# Side-chain swaps in a minibinder for an Aeromonas tetratricopeptide repeat protein

The surface this binder covers is a run of helices and short loops on a tetratricopeptide repeat protein from Aeromonas, where aromatic and aliphatic side chains lie among charged ones. The binder is a helical miniprotein of 68 residues. Every structure and outcome here comes from computation, and none from a binding measurement.

Target sequence: MTYGEYTGDDAAHDMIEKEKFMKQKYQEAVSYEFGIGVDADFLKAIEIYEIAALRGHPQSNLKLGILYFHGHGVTQNINKAIKYFWKAGERGCALSYFTLGWIYDEGVLIPKDDDKAEYCYKKSAEKGNGNAQYNLSQLCLKISEKKAKKSYEKNQ

Starting binder: MLEELIDALKKRFKGKLSPEEQEELDKFLDKLAHQAREAGYDDDELLDIFNVYFLMFYVYIQKKKKKQ

The predicted pose of the binder on its target:
Amino acid sequence: MTYGEYTGDDAAHDMIEKEKFMKQKYQEAVSYEFGIGVDADFLKAIEIYEIAALRGHPQSNLKLGILYFHGHGVTQNINKAIKYFWKAGERGCALSYFTLGWIYDEGVLIPKDDDKAEYCYKKSAEKGNGNAQYNLSQLCLKISEKKAKKSYEKNQ
Amino acid sequence: MLEELIDALKKRFKGKLSPEEQEELDKFLDKLAHQAREAGYDDDELLDIFNVYFLMFYVYIQKKKKKQ
């Protein structure tokens, strides 16, 4: 067997194959989550999402966070959901940091934490660009304004 | 395909929303999808965005029901 030198071209190829593998696993997990071409199976979807998530796939970590948040296919576990959301954010998912910011801001199933909310919103803004991320941020501000207005009217 | 996945997400909340709440959600999701496609987001990105919005809408509805 003849071995060539491991080069920068080999490292780039390995990274492309790793990303392809993670994307293929993500799409397979989506198919089981939604029953696309297979019978729907939340537990199997979670197992497959974990394969990509352990390798750092951001969207797989986001999906796991959402599934544990609601308790689909697993017992609901908010602390685990938050852990997965953090992992997705650290791997470049601006949407996951935005979700975390909202969770801490609203105190959803955990105590409010304005400092962590601000940090996560800032991290989302640093990593995110584009109109859809801006629009999602504006939507969440409008939801927060509705709650503030309702609270104000209640105290009048 | 995206529309089918969005419909599947809606079914997870079937019976937990009033008809008015369901209509409000549908109109908002249609507007969000339109804006996101104009921004150039693909279907996988749109699905993730919808998942997060469903999470937020679900919590909003639960808090609203507890106040009533």
């Amino acid at each position: 067997m003849t071995y060539g030198e491991y080069t920068g071209d080999d490292a780039a190829h390995d990274m492309i194959e790793k990303e392809k593998f993670m994307k293929q696993k993500y799409q397979e997990a989506v198919s089981y989550e939604f029953g696309i071409g297979v019978d729907a199976d939340f537990l199997k979807a979670i197992e497959i999402y974990e394969i990509a998530a352990l390798r750092g796939h951001p969207q797989s970590n986001l999906k796991l966070g959402i599934l544990y948040f609601h308790g689909h296919g697993v017992t609901q576990n908010i602390n685990k959901a938050i852990k997965y959301f953090w992992k997705a954010g650290e791997r470049g998912c601006a949407l996951s940091y935005f979700t975390l910011g909202w969770i801490y801001d609203e105190g959803v199933l955990i105590p409010k934490d304005d400092d962590k909310a601000e940090y996560c919103y800032k991290k989302s803004a640093e990593k995110g660009n584009g109109n859809a991320q801006y629009n999602l941020s504006q939507l969440c501000l409008k939801i927060s304004e509705k709650k503030a207005k309702k609270s104000y009217e209640k105290n009048q | 395909m995206l529309e089918e996945l969005i419909d599947a997400l809606k079914k997870r909340f079937k019976g937990k929303l009033s008809p008015e709440e369901q209509e409000e959600l549908d109109k908002f999701l249609d507007k969000l999808a339109h804006q996101a496609r104009e921004a150039g987001y693909d279907d996988d990105e749109l699905l993730d965005i919808f998942n997060v919005y469903f999470l937020m809408f679900y919590v909003y509805i639960q808090k609203k029901k507890k106040k009533q």

The binder's first helix lies against target Phe34 and its neighbors, while its third runs across target Leu62, Phe69 and Trp102. Each mutant is made from, and compared with, the best design so far.

## Met1 to Arg

Binder Met1 touches target Ile36. What happens with arginine here?

Predicted affinity is essentially unchanged, and the swap is not kept. Arg1 finds no stable partner, so the contact at this tip of the binder seems dispensable.

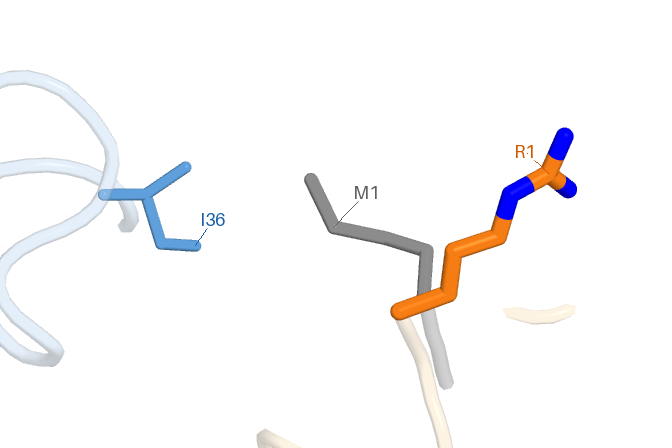
Met1 to Arg near target Ile36, with the old side chain gray, the new one orange and target residues blue. In every panel, a dashed line is a polar contact in that particular model; only those that persist from model to model count as bonds in the text.

## Phe50 to Tyr

Binder Phe50, in the third helix, has no lasting contact with the target. Does adding a hydroxyl matter?

The mutant outperforms in silico and becomes the best design so far. Tyr50 has no steady partner either, and binder Phe28 and Tyr41 lose touch with target Leu139 and Ala132. The contacts do not explain the gain.

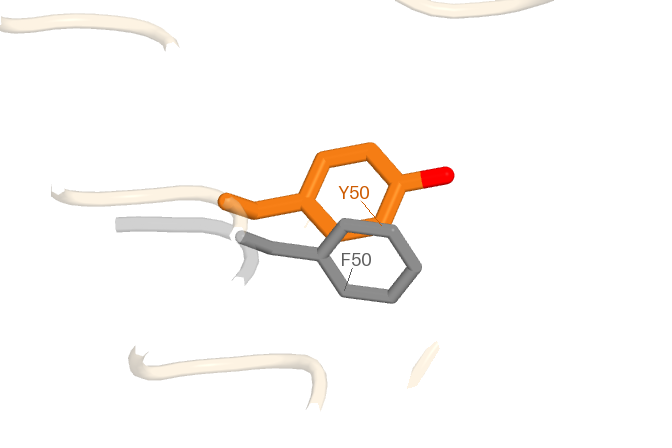
Phe50 to Tyr, with no target residue close enough to draw.

## Leu9 to Val

Binder Leu9, in the first helix, rests against target Phe34. How does the shorter valine compare?

Predicted affinity decreases. Val9 still reaches Phe34, but binder Tyr58 loses target Gln76 and Leu109. A short, beta-branched side chain may fill this space less well and shift the binder.

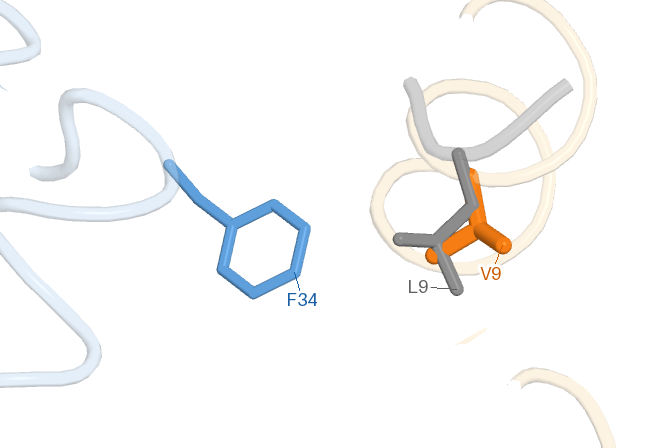
Leu9 to Val beside target Phe34.

## Lys66 to Phe

Binder Lys66, late in the third helix, hydrogen bonds to the backbone of target Val108. What does phenylalanine do there?

It gives a poorer predicted binder. Phe66 makes no steady contact, and binder Leu55 changes partners. The ring cannot donate a hydrogen bond, which probably costs an anchor on this target loop.

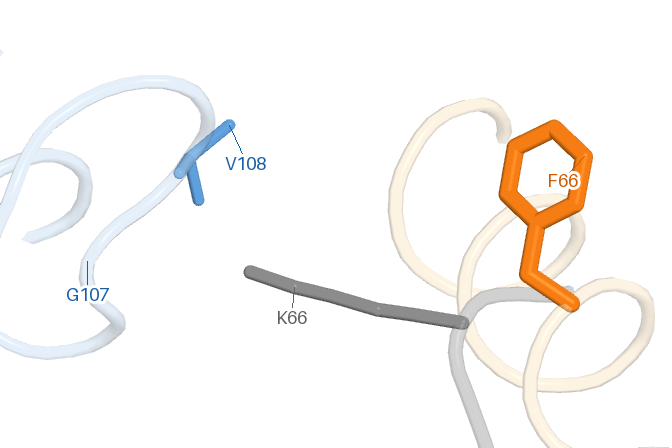
Lys66 to Phe near target Gly107 and Val108.

## Leu55 to Ile

Binder Leu55, midway along the third helix, nestles among target Phe69, Phe85, Thr99, Trp102 and Ile103. How does its isomer fare?

The calculation rates them about equally, and leucine stays. Ile55 gives up Trp102 and Ile103 but picks up target His70. This largely nonpolar patch appears to accept either shape.

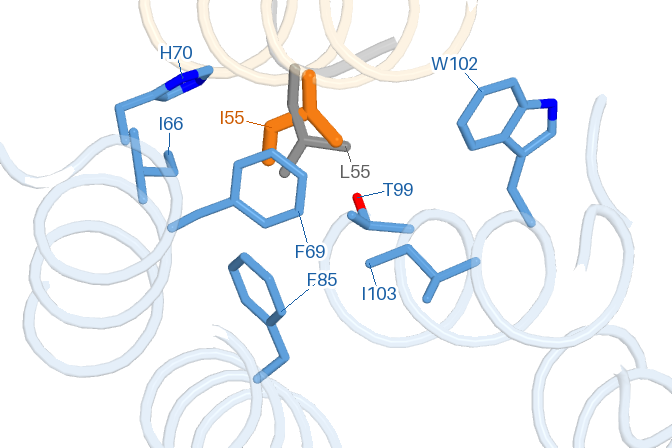
Leu55 to Ile among target Ile66, Phe69, His70, Phe85, Thr99, Trp102 and Ile103.

## Met56 to Ser

Binder Met56 lies against target Phe98 and Trp102. What follows from a small, polar serine?

Predicted affinity decreases sharply. The binder can no longer be placed with confidence, so its new contacts are unknown. Methionine's long, flexible side chain suits aromatic faces, which serine probably leaves uncovered.

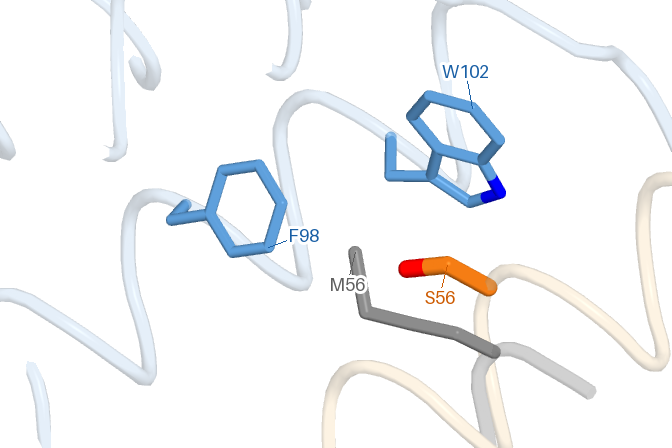
Met56 to Ser beside target Phe98 and Trp102.

## Gly40 to Asn

Binder Gly40 sits in the loop before the third helix, with no steady target contact. What is the effect of asparagine?

The swap is favored by the calculation and carried forward alongside Tyr50. Asn40 also stays clear of the target, and binder Phe13 loses target His70. An effect on the loop's shape is possible, but the contacts offer no explanation.

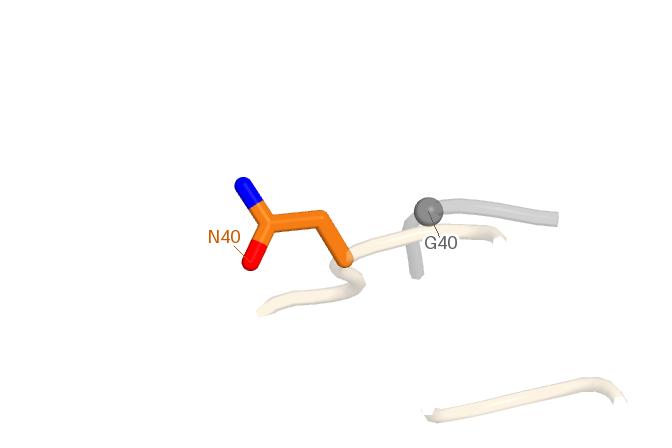
Gly40 to Asn, with no target residue near enough to show.

## Asp48 to Tyr

Binder Asp48, early in the third helix, touches target Leu62. How does tyrosine do in its place?

This mutant underperforms badly in silico, and no reliable binding arrangement emerges. The ring may be too bulky for the site, and the swap also removes a negative charge near target Lys63.

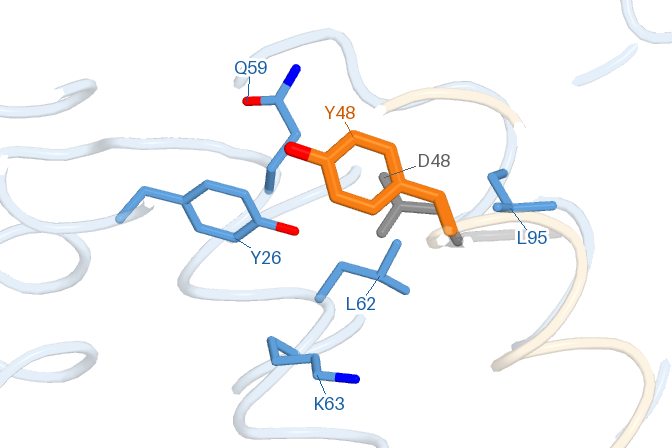
Asp48 to Tyr near target Tyr26, Gln59, Leu62, Lys63 and Leu95.

## Phe54 to His

Binder Phe54, in the third helix, only grazes target His70. What changes with histidine?

The result is a far poorer predicted binder. His54 grazes the same residue, while binder Leu55 loses target Thr99 and Ile103. The direct contact explains little; perhaps the nonpolar ring supports the binder's own fold or positions its neighbors.

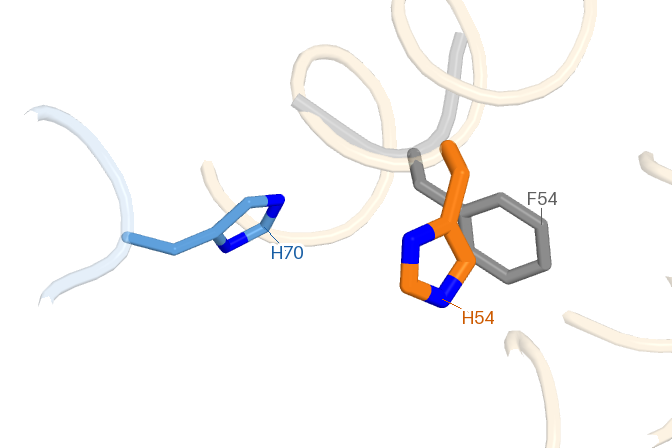
Phe54 to His beside target His70.

## Asp48 to Asn

Binder Asp48 still leans on target Leu62. What if it keeps its size but loses its charge?

The mutant is disfavored by the calculation. Asn48 retains Leu62 and adds hydrogen bonds to target Tyr26 and Lys63, yet binder Leu55 loses target Phe85, Thr99 and Ile103. Both replacements remove the negative charge, suggesting that it matters here, with tyrosine's bulk a further penalty.

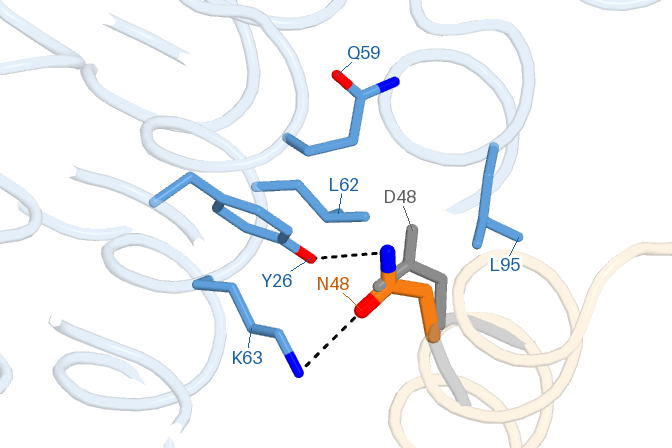
Asp48 to Asn amid target Tyr26, Gln59, Leu62, Lys63 and Leu95.

## Leu9 to His

Binder Leu9 meets the ring of target Phe34. How does another ring, histidine's, compare?

Predicted affinity decreases steeply. His9 keeps the Phe34 contact, but binder Arg12 fits less closely against target Glu33. Taken with valine, this suggests that touching Phe34 is not enough: the position seems to need both reach and nonpolar character.

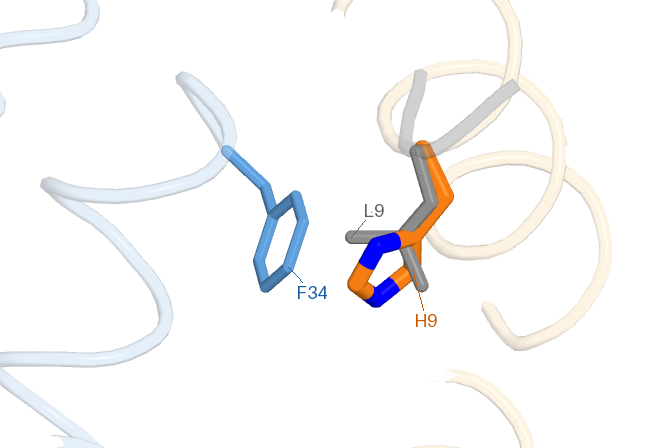
Leu9 to His against target Phe34.

## Asn51 to Asp

Binder Asn51, in the third helix, touches target Ile66, with target Glu33 and Lys63 nearby. How does a negative charge fare between these opposite charges?

Predicted affinity increases, and Asp51 joins Tyr50 and Asn40 in the best design so far. It keeps Ile66 and forms a salt bridge with target Lys63. That attraction apparently outweighs repulsion from Glu33, as well as binder Leu55's loss of target Trp102 and Ile103.

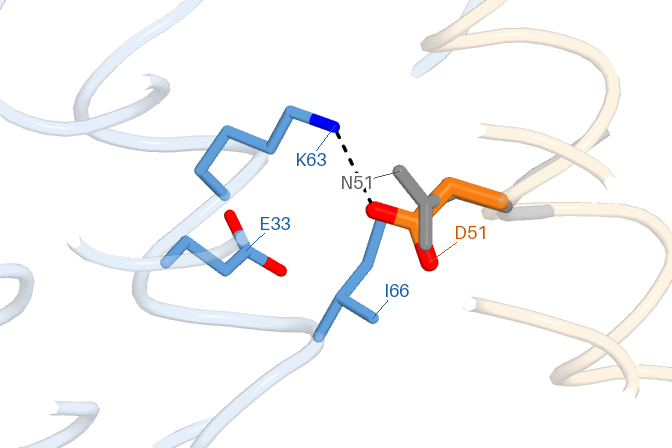
Asn51 to Asp near target Glu33, Lys63 and Ile66.

## Arg12 to Leu

Binder Arg12, in the first helix, forms a salt bridge with target Glu33 and lies along target Phe42 and His72. What does leucine make of this site?

The calculation strongly disfavors it. Leu12 keeps only His72. Arginine offers a long stem for the rings and a charged tip for the glutamate, a combination that leucine presumably cannot replace.

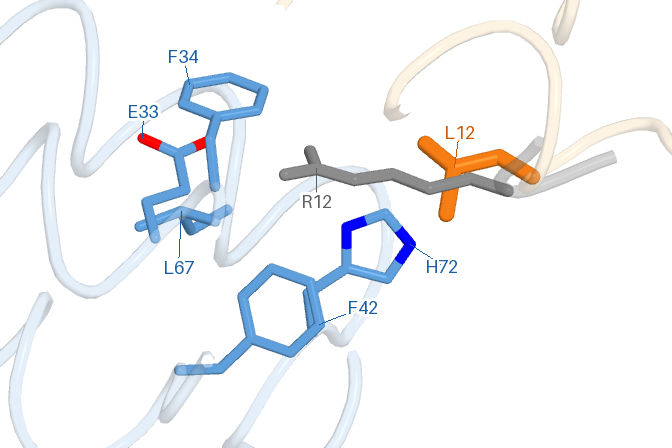
Arg12 to Leu among target Glu33, Phe34, Phe42, Leu67 and His72.

## Phe13 to Leu

Binder Phe13, in the first helix, now has no steady target contact. What comes of trading it for leucine?

The mutant underperforms in silico. Leu13 has no steady partner either, and binder Asp48 even gains a hydrogen bond to target Gln59. The contacts leave the decline unexplained, though the ring may help pack the binder's own helices.

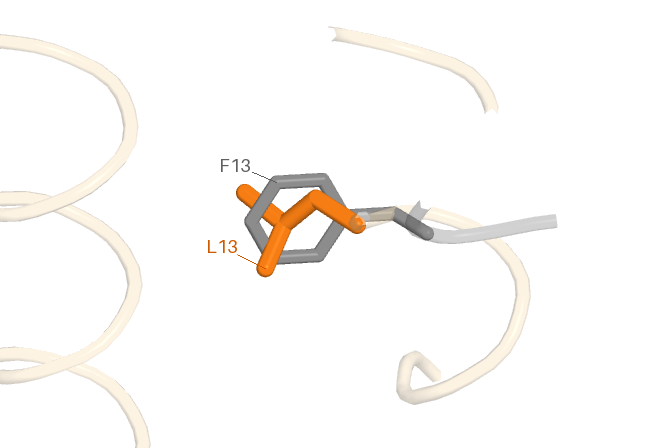
Phe13 to Leu, with no target residue within drawing range.

## Leu5 to Met

Binder Leu5, in the first helix, touches target Phe34 and Ile36. How does unbranched methionine compare?

Predicted affinity holds about level, so leucine remains. Met5 keeps both partners, probably because it is similarly sized and nonpolar.

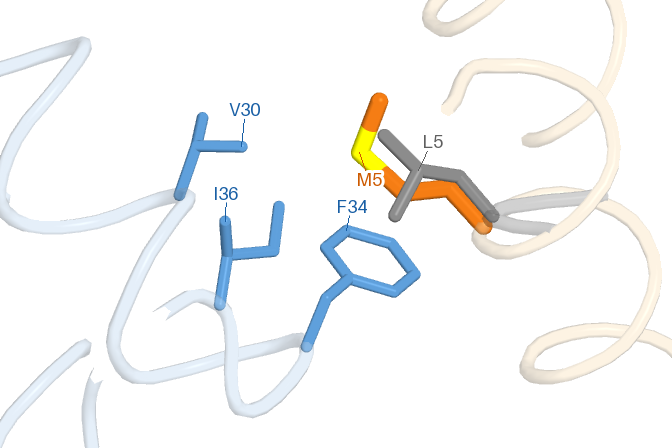
Leu5 to Met near target Val30, Phe34 and Ile36.

## Arg12 to Ala

Binder Arg12 spans target Glu33, Phe42 and His72. What happens when it is trimmed to alanine?

This is a much poorer predicted binder. Ala12 makes no steady contact, and binder Leu5 and Leu9 lose target Ile36 and Phe34, respectively. Neither leucine nor alanine can pair with Glu33, so arginine's charge and reach likely help seat the first helix.

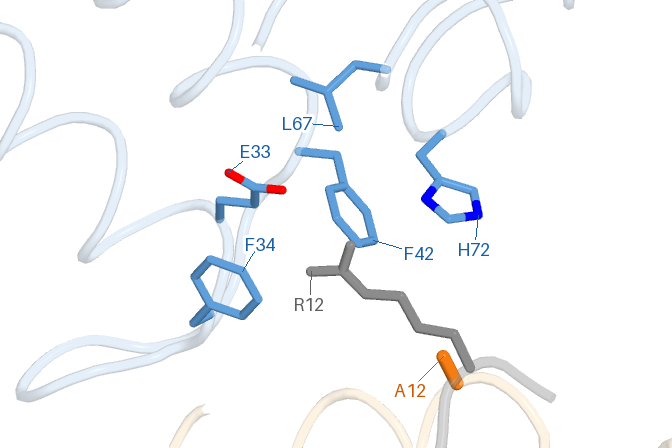
Arg12 to Ala among target Glu33, Phe34, Phe42, Leu67 and His72.

## Leu5 to Phe

Binder Leu5 bridges target Phe34 and Ile36. What does an aromatic side chain do here?

The swap is disfavored by the calculation. Phe5 keeps Phe34 but loses Ile36, and binder Tyr58 loses its hydrogen bond to target Gln76. A rigid ring may be unable to settle where leucine and methionine both fit.

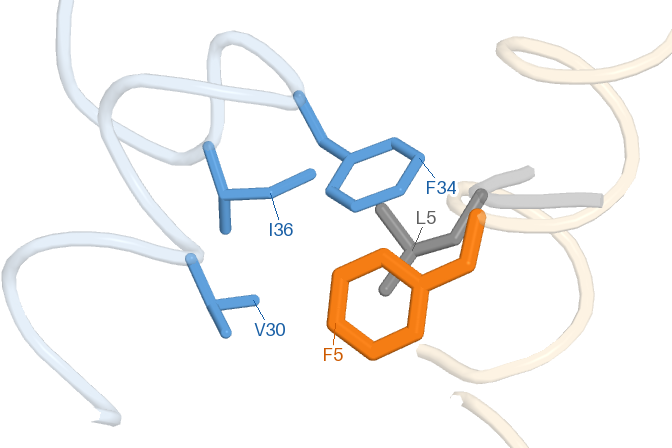
Leu5 to Phe near target Val30, Phe34 and Ile36.

## Leu9 to Met

Binder Leu9 has target Phe34 as its partner. Where does methionine rank?

It neither outperforms nor underperforms in silico, and is not adopted. Met9 maintains the contact. Unlike valine or histidine, it offers both reach and a nonpolar surface, which plausibly explains the tie.

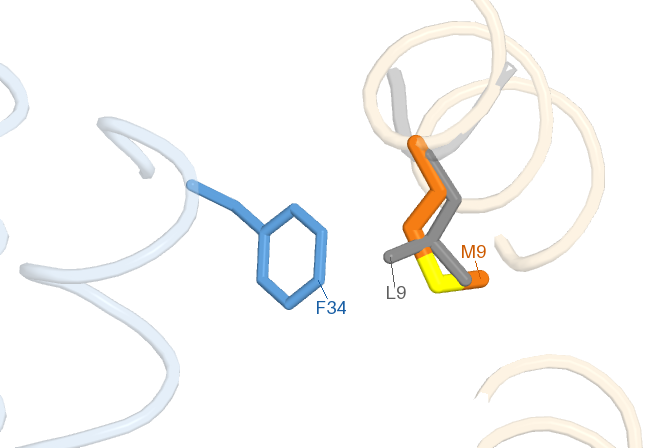
Leu9 to Met beside target Phe34.

## Leu47 to Tyr

Binder Leu47, early in the third helix, now touches target Phe34 too. What is the effect of the larger tyrosine?

Predicted affinity decreases greatly. Tyr47 keeps Phe34, adds target Val30 and Ile36, and makes a hydrogen bond involving the backbone with target Lys63. Binder Leu5, however, loses Ile36, so the ring may be crowding the first helix out of place.

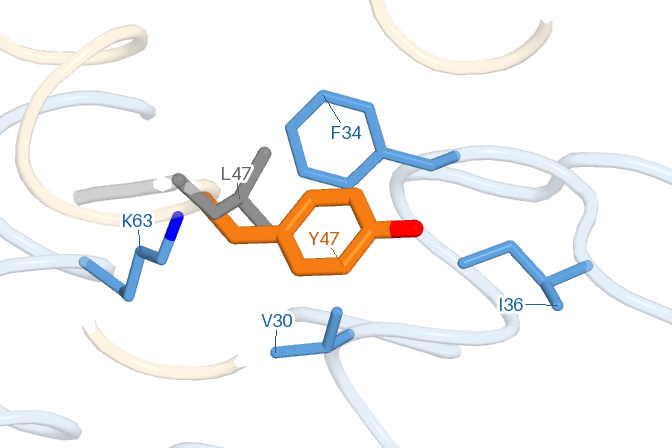
Leu47 to Tyr among target Val30, Phe34, Ile36 and Lys63.

## The resulting design

The overall best carries Phe50 to Tyr, Gly40 to Asn and Asn51 to Asp. It is a far better predicted binder than the starting design, and its interface is modelled with confidence.

Final binder: MLEELIDALKKRFKGKLSPEEQEELDKFLDKLAHQAREANYDDDELLDIYDVYFLMFYVYIQKKKKKQ

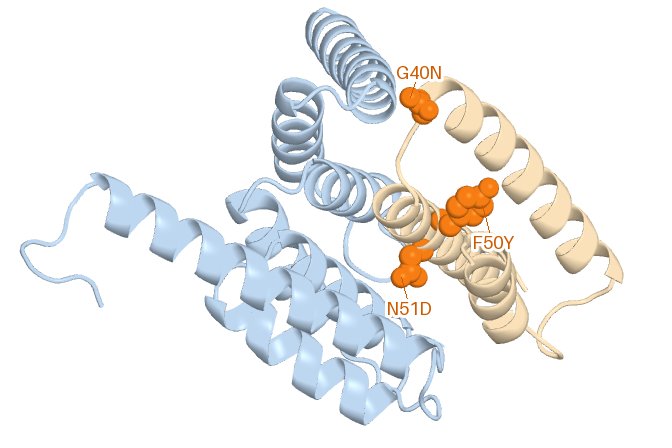
The whole final complex, with the target pale blue, the binder pale orange and the side chains that differ from the start as orange spheres.

## What this target wants from a binder

Around target Phe34 and Ile36, the predictions favor medium-sized nonpolar side chains: leucine or methionine at binder positions 5 and 9, and leucine at 47. They disfavor the rings tried at these positions, and valine at 9. Beside them, they strongly favor binder Arg12, paired with target Glu33, over leucine or alanine.

Along the third helix, the predictions favor aspartates at binder positions 48 and 51, which both form salt bridges with target Lys63 in the final model. The target's aromatic patch suits leucine or isoleucine at binder position 55 and methionine at 56, where serine should be avoided. Binder Lys66, reaching the backbone of target Val108, is preferred to phenylalanine.

Positions with little or no direct contact count too: the calculation favors binder Phe13, Asn40, Tyr50 and Phe54 over the alternatives tried. Extra contacts alone are a poor guide, since Tyr47 and Asn48 both gain partners while lowering predicted affinity.